Designing a minibinder against a PilZ domain-containing protein

The target is a PilZ domain-containing protein from unclassified Acidobacteriota.

Target sequence: MSDKRQAERVPMLGELYGEVMVFQPMLVRDISRGGVTVETRFPLQIDSLHDVRLTLGDRSVILKGRVVHSHISDVDQDIVVYRTGLEFVEPSSAVIGAVVEFIESVKAHRSGM

Starting binder sequence: GYSLEEIRRNPDAREFRRAFAEGGTERDPLRIARRLIRRRGSEAAFELLRAMFAFAMQSMGYDDSEEEQERAFRAFFRRAEREAAQ

Predicted complex (target, then binder):
């Protein structure tokens, strides 16, 4: 019994194209329960929707964010930095809870210093 | 220079705008810019890319001042020019 018959793999000779999503790292400037402001090295279209992955301490969440504003933030020789505000779109209560918990954790840590 | 009508109908300008809006990186816009620089030389490519960049930013809803957009374009072009020389 060959692997070909159990999990047949069909060669493609140009009949099929696809895309894969890759998260681009970015600096988060600020966060609220309703959104984030980030810095990127590429512009984002106003009103466009994006998946945003946030590392909130020891856990990671993925949110839909809609671009509500974006501007050229800095220009340094051959590097352009854009500052983009994204509003969370229909985040689950679990995700909102994770965001709020993270914010409170950061605030508590800063107060204890 | 180039008129807005000329740029709007230009296939390279449409590809350039789409690359910014849909790519989520500057990799594809820089690839297009490098191609234009290599084919036309830096001086000819500069004016075309300036118009394409302004059109793309306007089409994406940016309202930064002309001065800020010019500085951003020049940074972008300098990057593309350096990479085209490699």
């Amino acid at each position: 019994m060959s692997d070909k018959r159990q999990a047949e793999r069909v060669p493609m000779l140009g009949e099929l194209y696809g895309e894969v999503m890759v998260f681009q790292p970015m600096l988060v400037r600020d966060i609220s329960r309703g959104g984030v402001t980030v810095e990127t090295r590429f512009p984002l279209q106003i009103d466009s929707l994006h998946d945003v992955r946030l590392t909130l301490g020891d856990r990671s969440v993925i949110l839909k964010g809609r671009v509500v504003h974006s501007h050229i933030s800095d220009v340094d020789q051959d590097i352009v930095v854009y500052r983009t505000g994204l509003e969370f779109v229909e985040p689950s209560s679990a995700v909102i809870g994770a965001v709020v918990e993270f914010i409170e954790s950061v605030k508590a840590h800063r107060s204890g210093m | 220079g180039y008129s807005l009508e000329e740029i709007r109908r230009n296939p390279d300008a449409r590809e350039f705008r789409r690359a910014f809006a849909e790519g989520g990186t500057e990799r594809d816009p820089l690839r297009i810019a490098r191609r234009l620089i290599r084919r036309r030389g830096s001086e000819a490519a500069f004016e075309l890319l300036r118009a394409m960049f302004a059109f793309a930013m306007q089409s994406m809803g940016y309202d930064d001042s002309e001065e800020e957009q010019e500085r951003a374009f020049r940074a972008f072009f300098r990057r593309a020019e350096r990479e085209a020389a490699q």

Nothing here is measured in an experiment; all structures and effects on binding are a model's predictions.

1. Q: Do the binder mutations M60P, A75S, R78A and R82L leave binding intact? A: No, they severely impair predicted binding, so the starting design remains the baseline. Binder M60 shares a backbone hydrogen bond with target I46, while A75, R78 and R82 meet target D78, the last through a salt bridge. The variant cannot be placed reliably. Proline may distort the helix and losing arginines may weaken charge attraction, but neither effect is isolated.

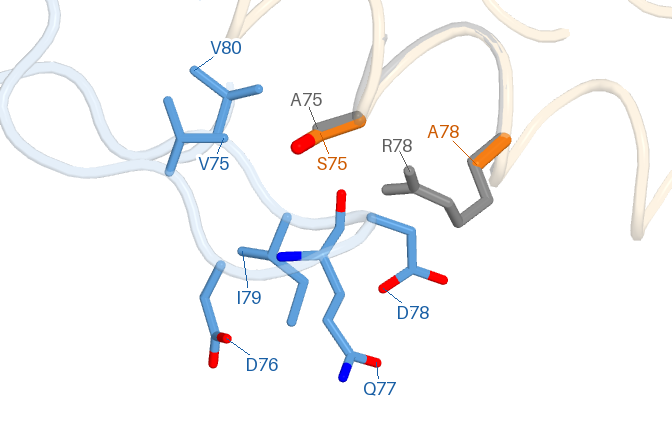
A75S and R78A overlaid on the earlier pose near target D78, with old side chains gray, new ones orange and target residues blue. Throughout, dashed lines are the polar contacts of just the one model drawn; the discussion ignores those that don't recur across predictions.

2. Q: Does the Q69N variant retain, exceed or fall short of the baseline's binding? A: It is predicted to fall far short. Binder Q69 only grazes target I72, so contacts do not explain why the model loses a dependable binding arrangement. Asparagine's poor fit in helices is one possibility.

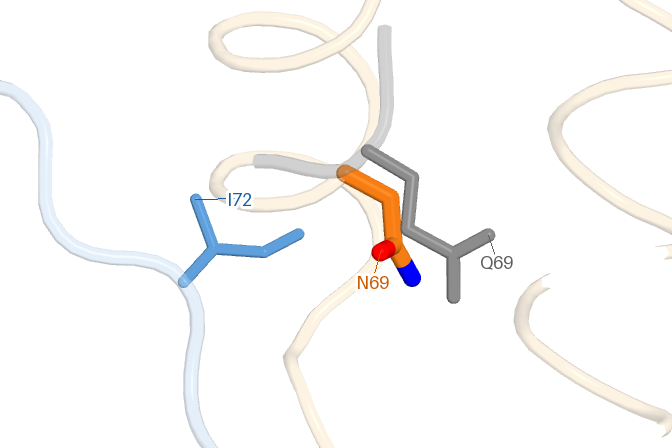
Q69N beside target I72.

3. Q: Following Y62N and Q69R, how does the binder compare with the baseline? A: It is predicted to bind worse. Binder Y62, in a loop, nestles among target P43, L44, S70, H71 and Y82 and hydrogen-bonds to L44 and S70. Asparagine offers only a bond to the S70 backbone, while R69 still skims target I72. Lost aromatic packing is the likely cost, despite a new hydrogen bond from binder D63 to target H71.

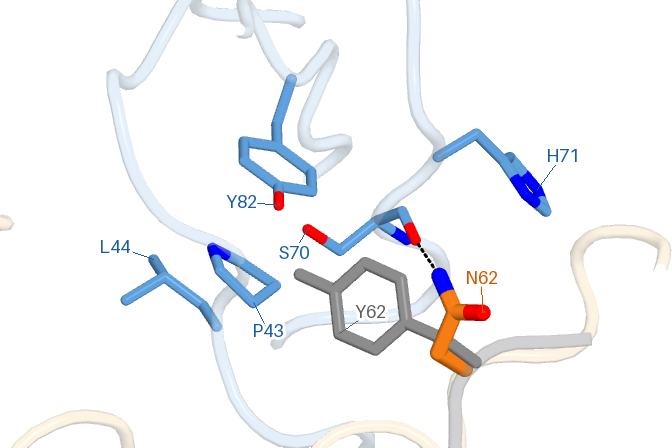
Y62N among target P43, L44, S70, H71 and Y82.

4. Q: Briefly, what do M57F and D64I do to binding? A: They greatly impair it in the model, leaving no trustworthy complex. Binder M57 lies against target P43 and I72, and loop residue D64 hydrogen-bonds to the I72 backbone. A rigid ring may crowd the first site, or isoleucine may lack the polarity for the second.

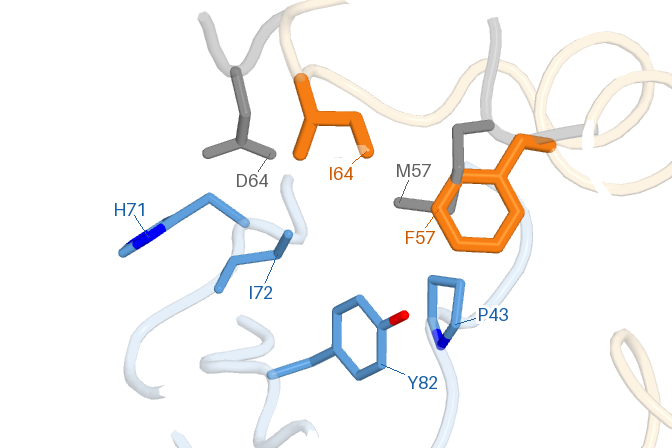
M57F and D64I near target P43, H71, I72 and Y82.

5. Q: Should F20P and R78Y be carried forward? A: No; they are predicted to undermine binding badly. Binder F20 rests on target P43, and R78 hydrogen-bonds to the backbone of target Q77. The variant's placement is uncertain, but proline in the second helix and loss of that bond are both plausible causes.

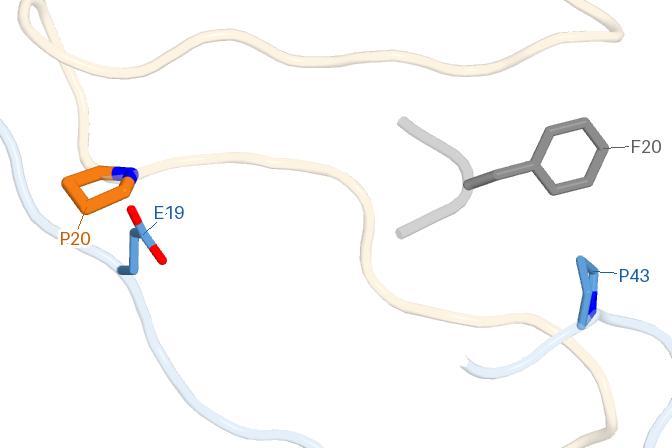
F20P overlaid on the earlier pose near target E19 and P43.

6. Q: Does M57V leave binding intact? A: No, predicted binding drops sharply, with no reliable docking. Methionine reaches from the binder's fourth helix to target P43 and I72. Valine is also hydrophobic, but shorter and branched beside the backbone, which suggests that reach or helix compatibility matters here.

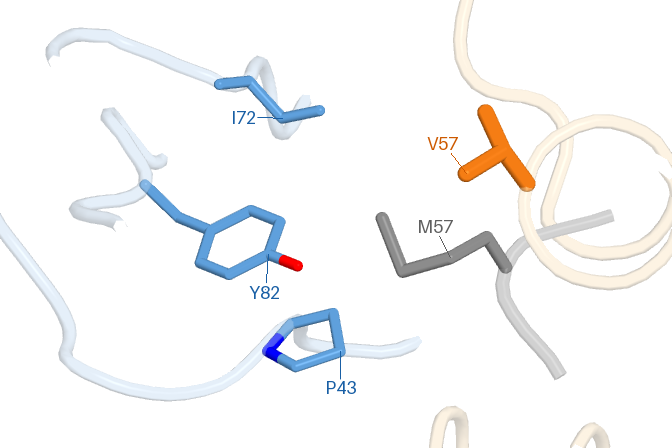
M57V near target P43, I72 and Y82.

7. Q: Does the variant with M60I and F76Y retain, exceed or fall short of the baseline's binding? A: It falls far short in the model, and its position is unresolved. Binder M60 leans on target P43 and Q45, while F76 has no consistent target partner. Isoleucine may fit poorly, or tyrosine's hydroxyl may disturb the binder's own fold.

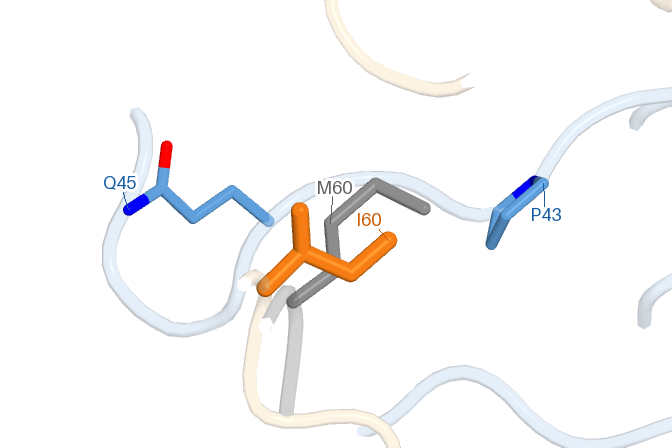
M60I beside target P43 and Q45.

8. Q: Following D63E, how does the binder compare with the baseline? A: It is predicted to bind comparably, and the mutation is not kept. Neither side chain at this loop position steadily contacts the target, so lengthening it while keeping the charge probably changes little.

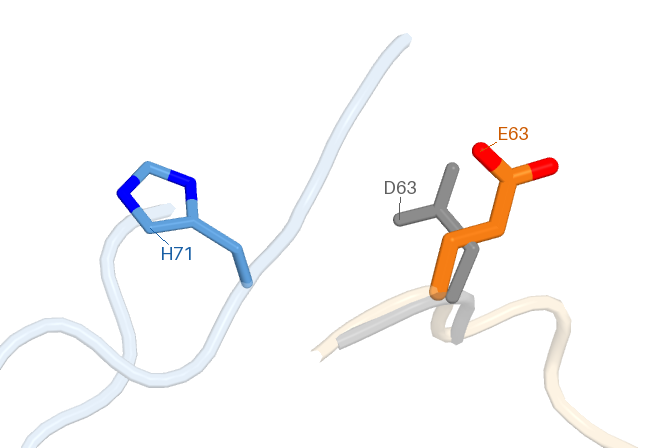
D63E near target H71.

9. Q: Briefly, what does E68L do to binding? A: It greatly improves predicted binding and enters the baseline. Glutamate in the binder's fifth helix only brushes target I72, whereas leucine packs against it. Binder R71 also gains a hydrogen bond to the backbone of target V75. This hydrophobic strand surface probably prefers a nonpolar neighbor to a carboxylate, which is costly to bury.

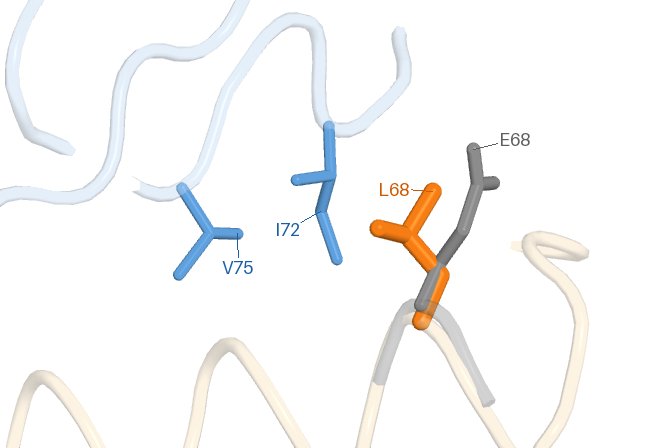
E68L beside target I72 and V75.

10. Q: Should E26Q, F53P, M57K and A75L be carried forward? A: No; they are expected to weaken binding drastically, and no credible complex emerges. Binder E26 and F53 have little target contact in this baseline, while M57 meets target P43 and I72, and A75 meets target D78. A helical proline, a charge in a nonpolar patch and added bulk could each contribute.

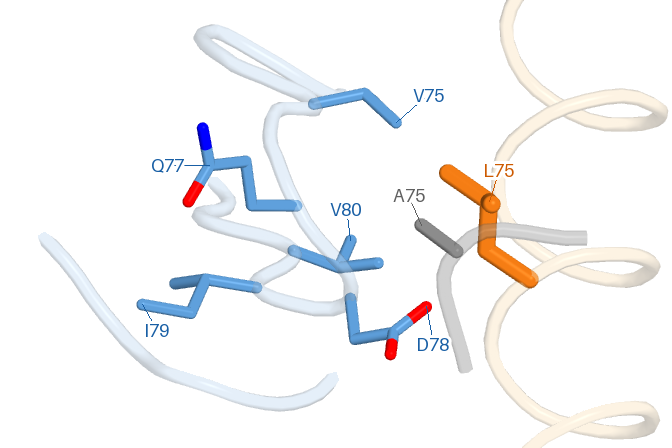
A75L near target V75, D78 and V80.

11. Q: Do L68M and A72N leave binding intact? A: No, they heavily impair modelled binding, and the new contacts cannot be established. Binder L68 and A72 both cover target I72, with A72 also touching target V80. Larger, polar asparagine seems ill suited to that patch, although methionine may share the blame.

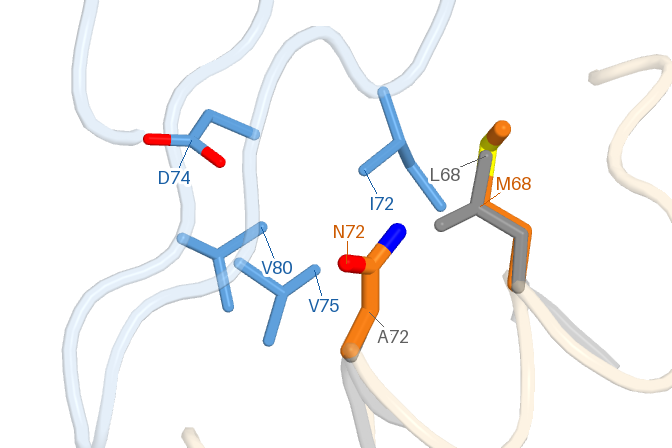
L68M and A72N overlaid on the earlier pose near target I72, V75 and V80.

12. Q: Does the variant with M57L and Q69I retain, exceed or fall short of the baseline's binding? A: It is predicted to exceed it, and both mutations are kept. Binder L57 holds target P43 but gives up I72, I69 remains peripheral, and R71 loses its bond to target V75. These contacts do not explain the gain. Leucine may preserve reach that valine lacks, but this round isolates neither mutation.

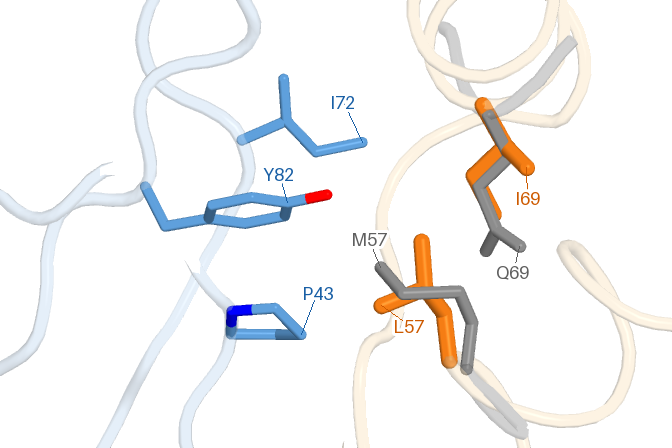
M57L and Q69I near target P43, I72 and Y82.

13. Q: Following F20M, G24L, F55W and E81L, how does the binder compare with the baseline? A: It is predicted to bind better, and all four join the baseline. Binder L24 gives a loop nonpolar packing against target F42, which glycine hardly reaches, although binder T25 loses contact with target Q24. Binder M20 still meets target P43, while W55 and L81 lack steady target contacts. The added packing may help, but credit belongs to the group.

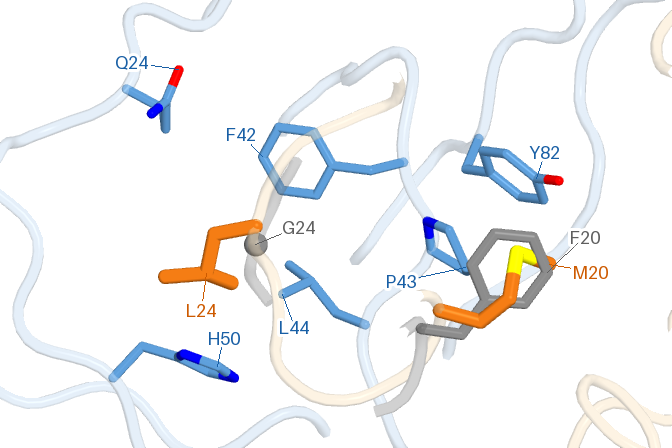
G24L and F20M near target Q24, F42 and P43.

14. Q: Briefly, what do E26A, M60P, D64S and L68F do to binding? A: They severely impair it in the model, which finds no convincing fit. Binder E26 now forms a salt bridge with target R41, M60 lies along target P43 to Q45, and D64 and L68 engage target I72. Alanine cannot keep that bridge and proline may bend the helix, but too much changes to assign a cause.

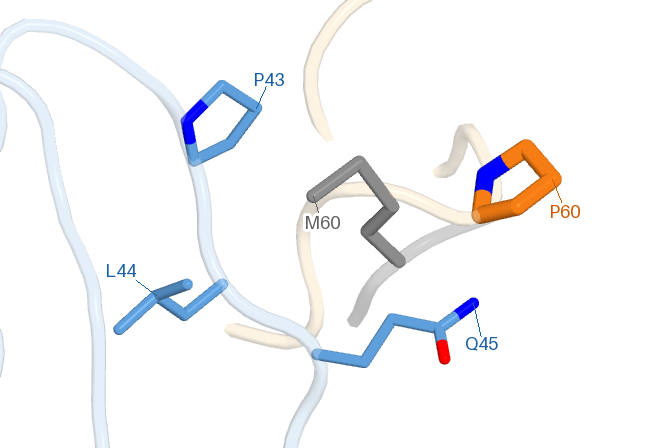
M60P beside target P43, L44 and Q45.

15. Q: Should E26R be carried forward? A: No; it is predicted to weaken binding. Reversing this charge in the binder's third helix trades a salt bridge with target R41 for one with target E19. Binder R79 also no longer sits near the like-charged R41, yet the result suggests that the original pairing is worth more.

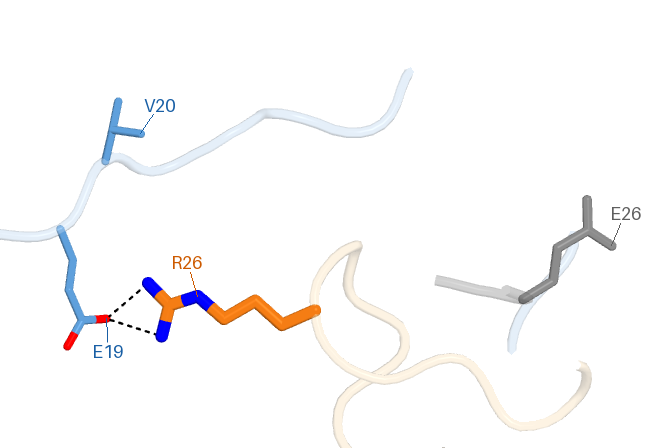
E26R near target E19 and V20, with the old binder overlaid on the new pose.

16. Q: Do E26T and A72F leave binding intact? A: No, computed binding is far weaker, with no settled arrangement. Threonine lacks the charge that pairs binder E26 with target R41. Phenylalanine probably overfills the space where binder A72 meets target I72 and V80, consistent with the round containing A72N.

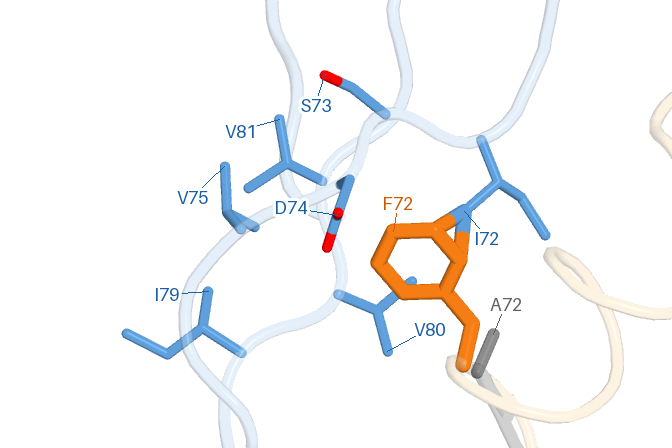
A72F near target I72, V75 and V80.

17. Q: Does the variant with T25W, G61V, Y62L and D64Q retain, exceed or fall short of the baseline's binding? A: It is predicted to fall far short, and its docking is uncertain. Binder T25 and G61 make only glancing contacts, but Y62 and D64 grip the target strand from S70 to I72. Losing tyrosine's ring and hydroxyl, or glycine's flexibility, could unseat this loop.

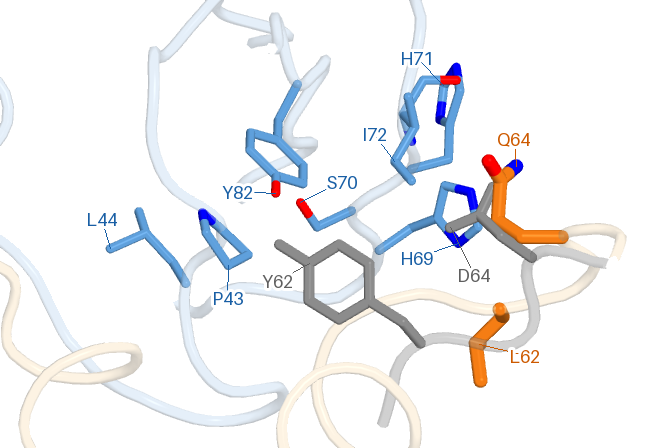
Y62L and D64Q near target L44, S70, H71 and I72.

18. Q: Following R17Q and R78Q, how does the binder compare with the baseline? A: It is expected to bind comparably, so the baseline stands. The shorter glutamines lose the hydrogen bonds from binder R17 to target Q45 and from binder R78 to the backbone of target Q77, suggesting that these bonds contribute little.

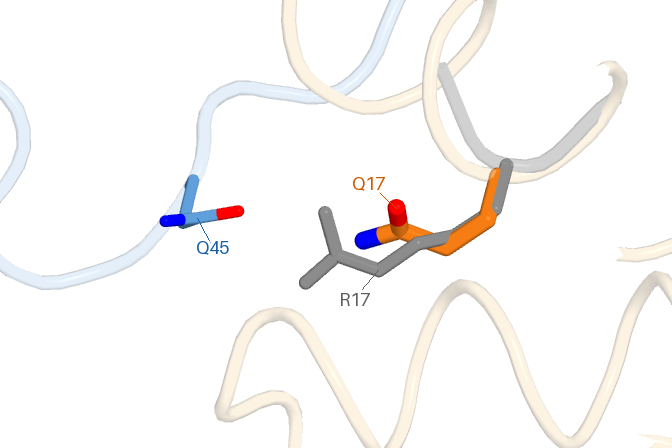
R17Q beside target Q45.

The best design comes from round 13 and is predicted to bind far better than the start, with a confidently modelled interface. It carries F20M, G24L, F55W, M57L, E68L, Q69I and E81L.

Final binder sequence: GYSLEEIRRNPDAREFRRAMAEGLTERDPLRIARRLIRRRGSEAAFELLRAMFAWALQSMGYDDSEELIERAFRAFFRRALREAAQ

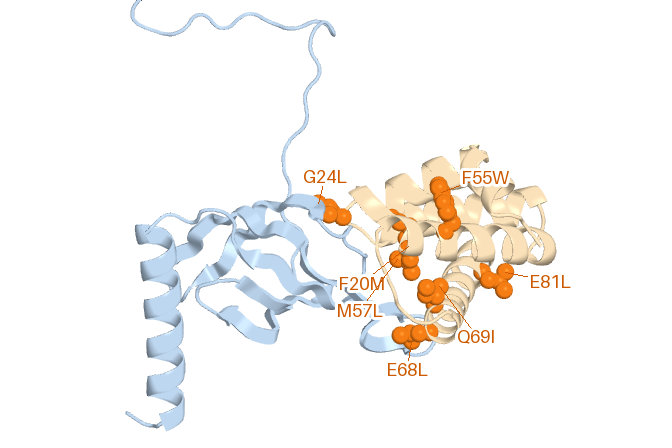
The final complex, with the target pale blue, the binder pale orange and side chains that differ from the start as orange spheres.

The predictions favor a binder that covers the target's nonpolar surfaces around P43 and I72. The clearest gain is leucine at binder position 68 against target I72, next to a small alanine at binder position 72. Binder M20, L57 and M60 surround target P43, and L24 extends the cover to target F42, although the gains involving positions 20, 24 and 57 come only in combinations.

They also favor keeping binder Y62 for aromatic packing and hydrogen bonds, D64 for its bond to the target strand, and a negative E26 opposite target R41. Binder R82 pairs with target D78, but its value is never tested alone.

The predictions argue against valine at binder position 57, arginine at 26 and asparagine at 69, even though that last site hardly contacts the target. With less certainty, because the mutations come in groups, they discourage prolines in helices, larger side chains at 72 and replacing M60, Y62 or D64.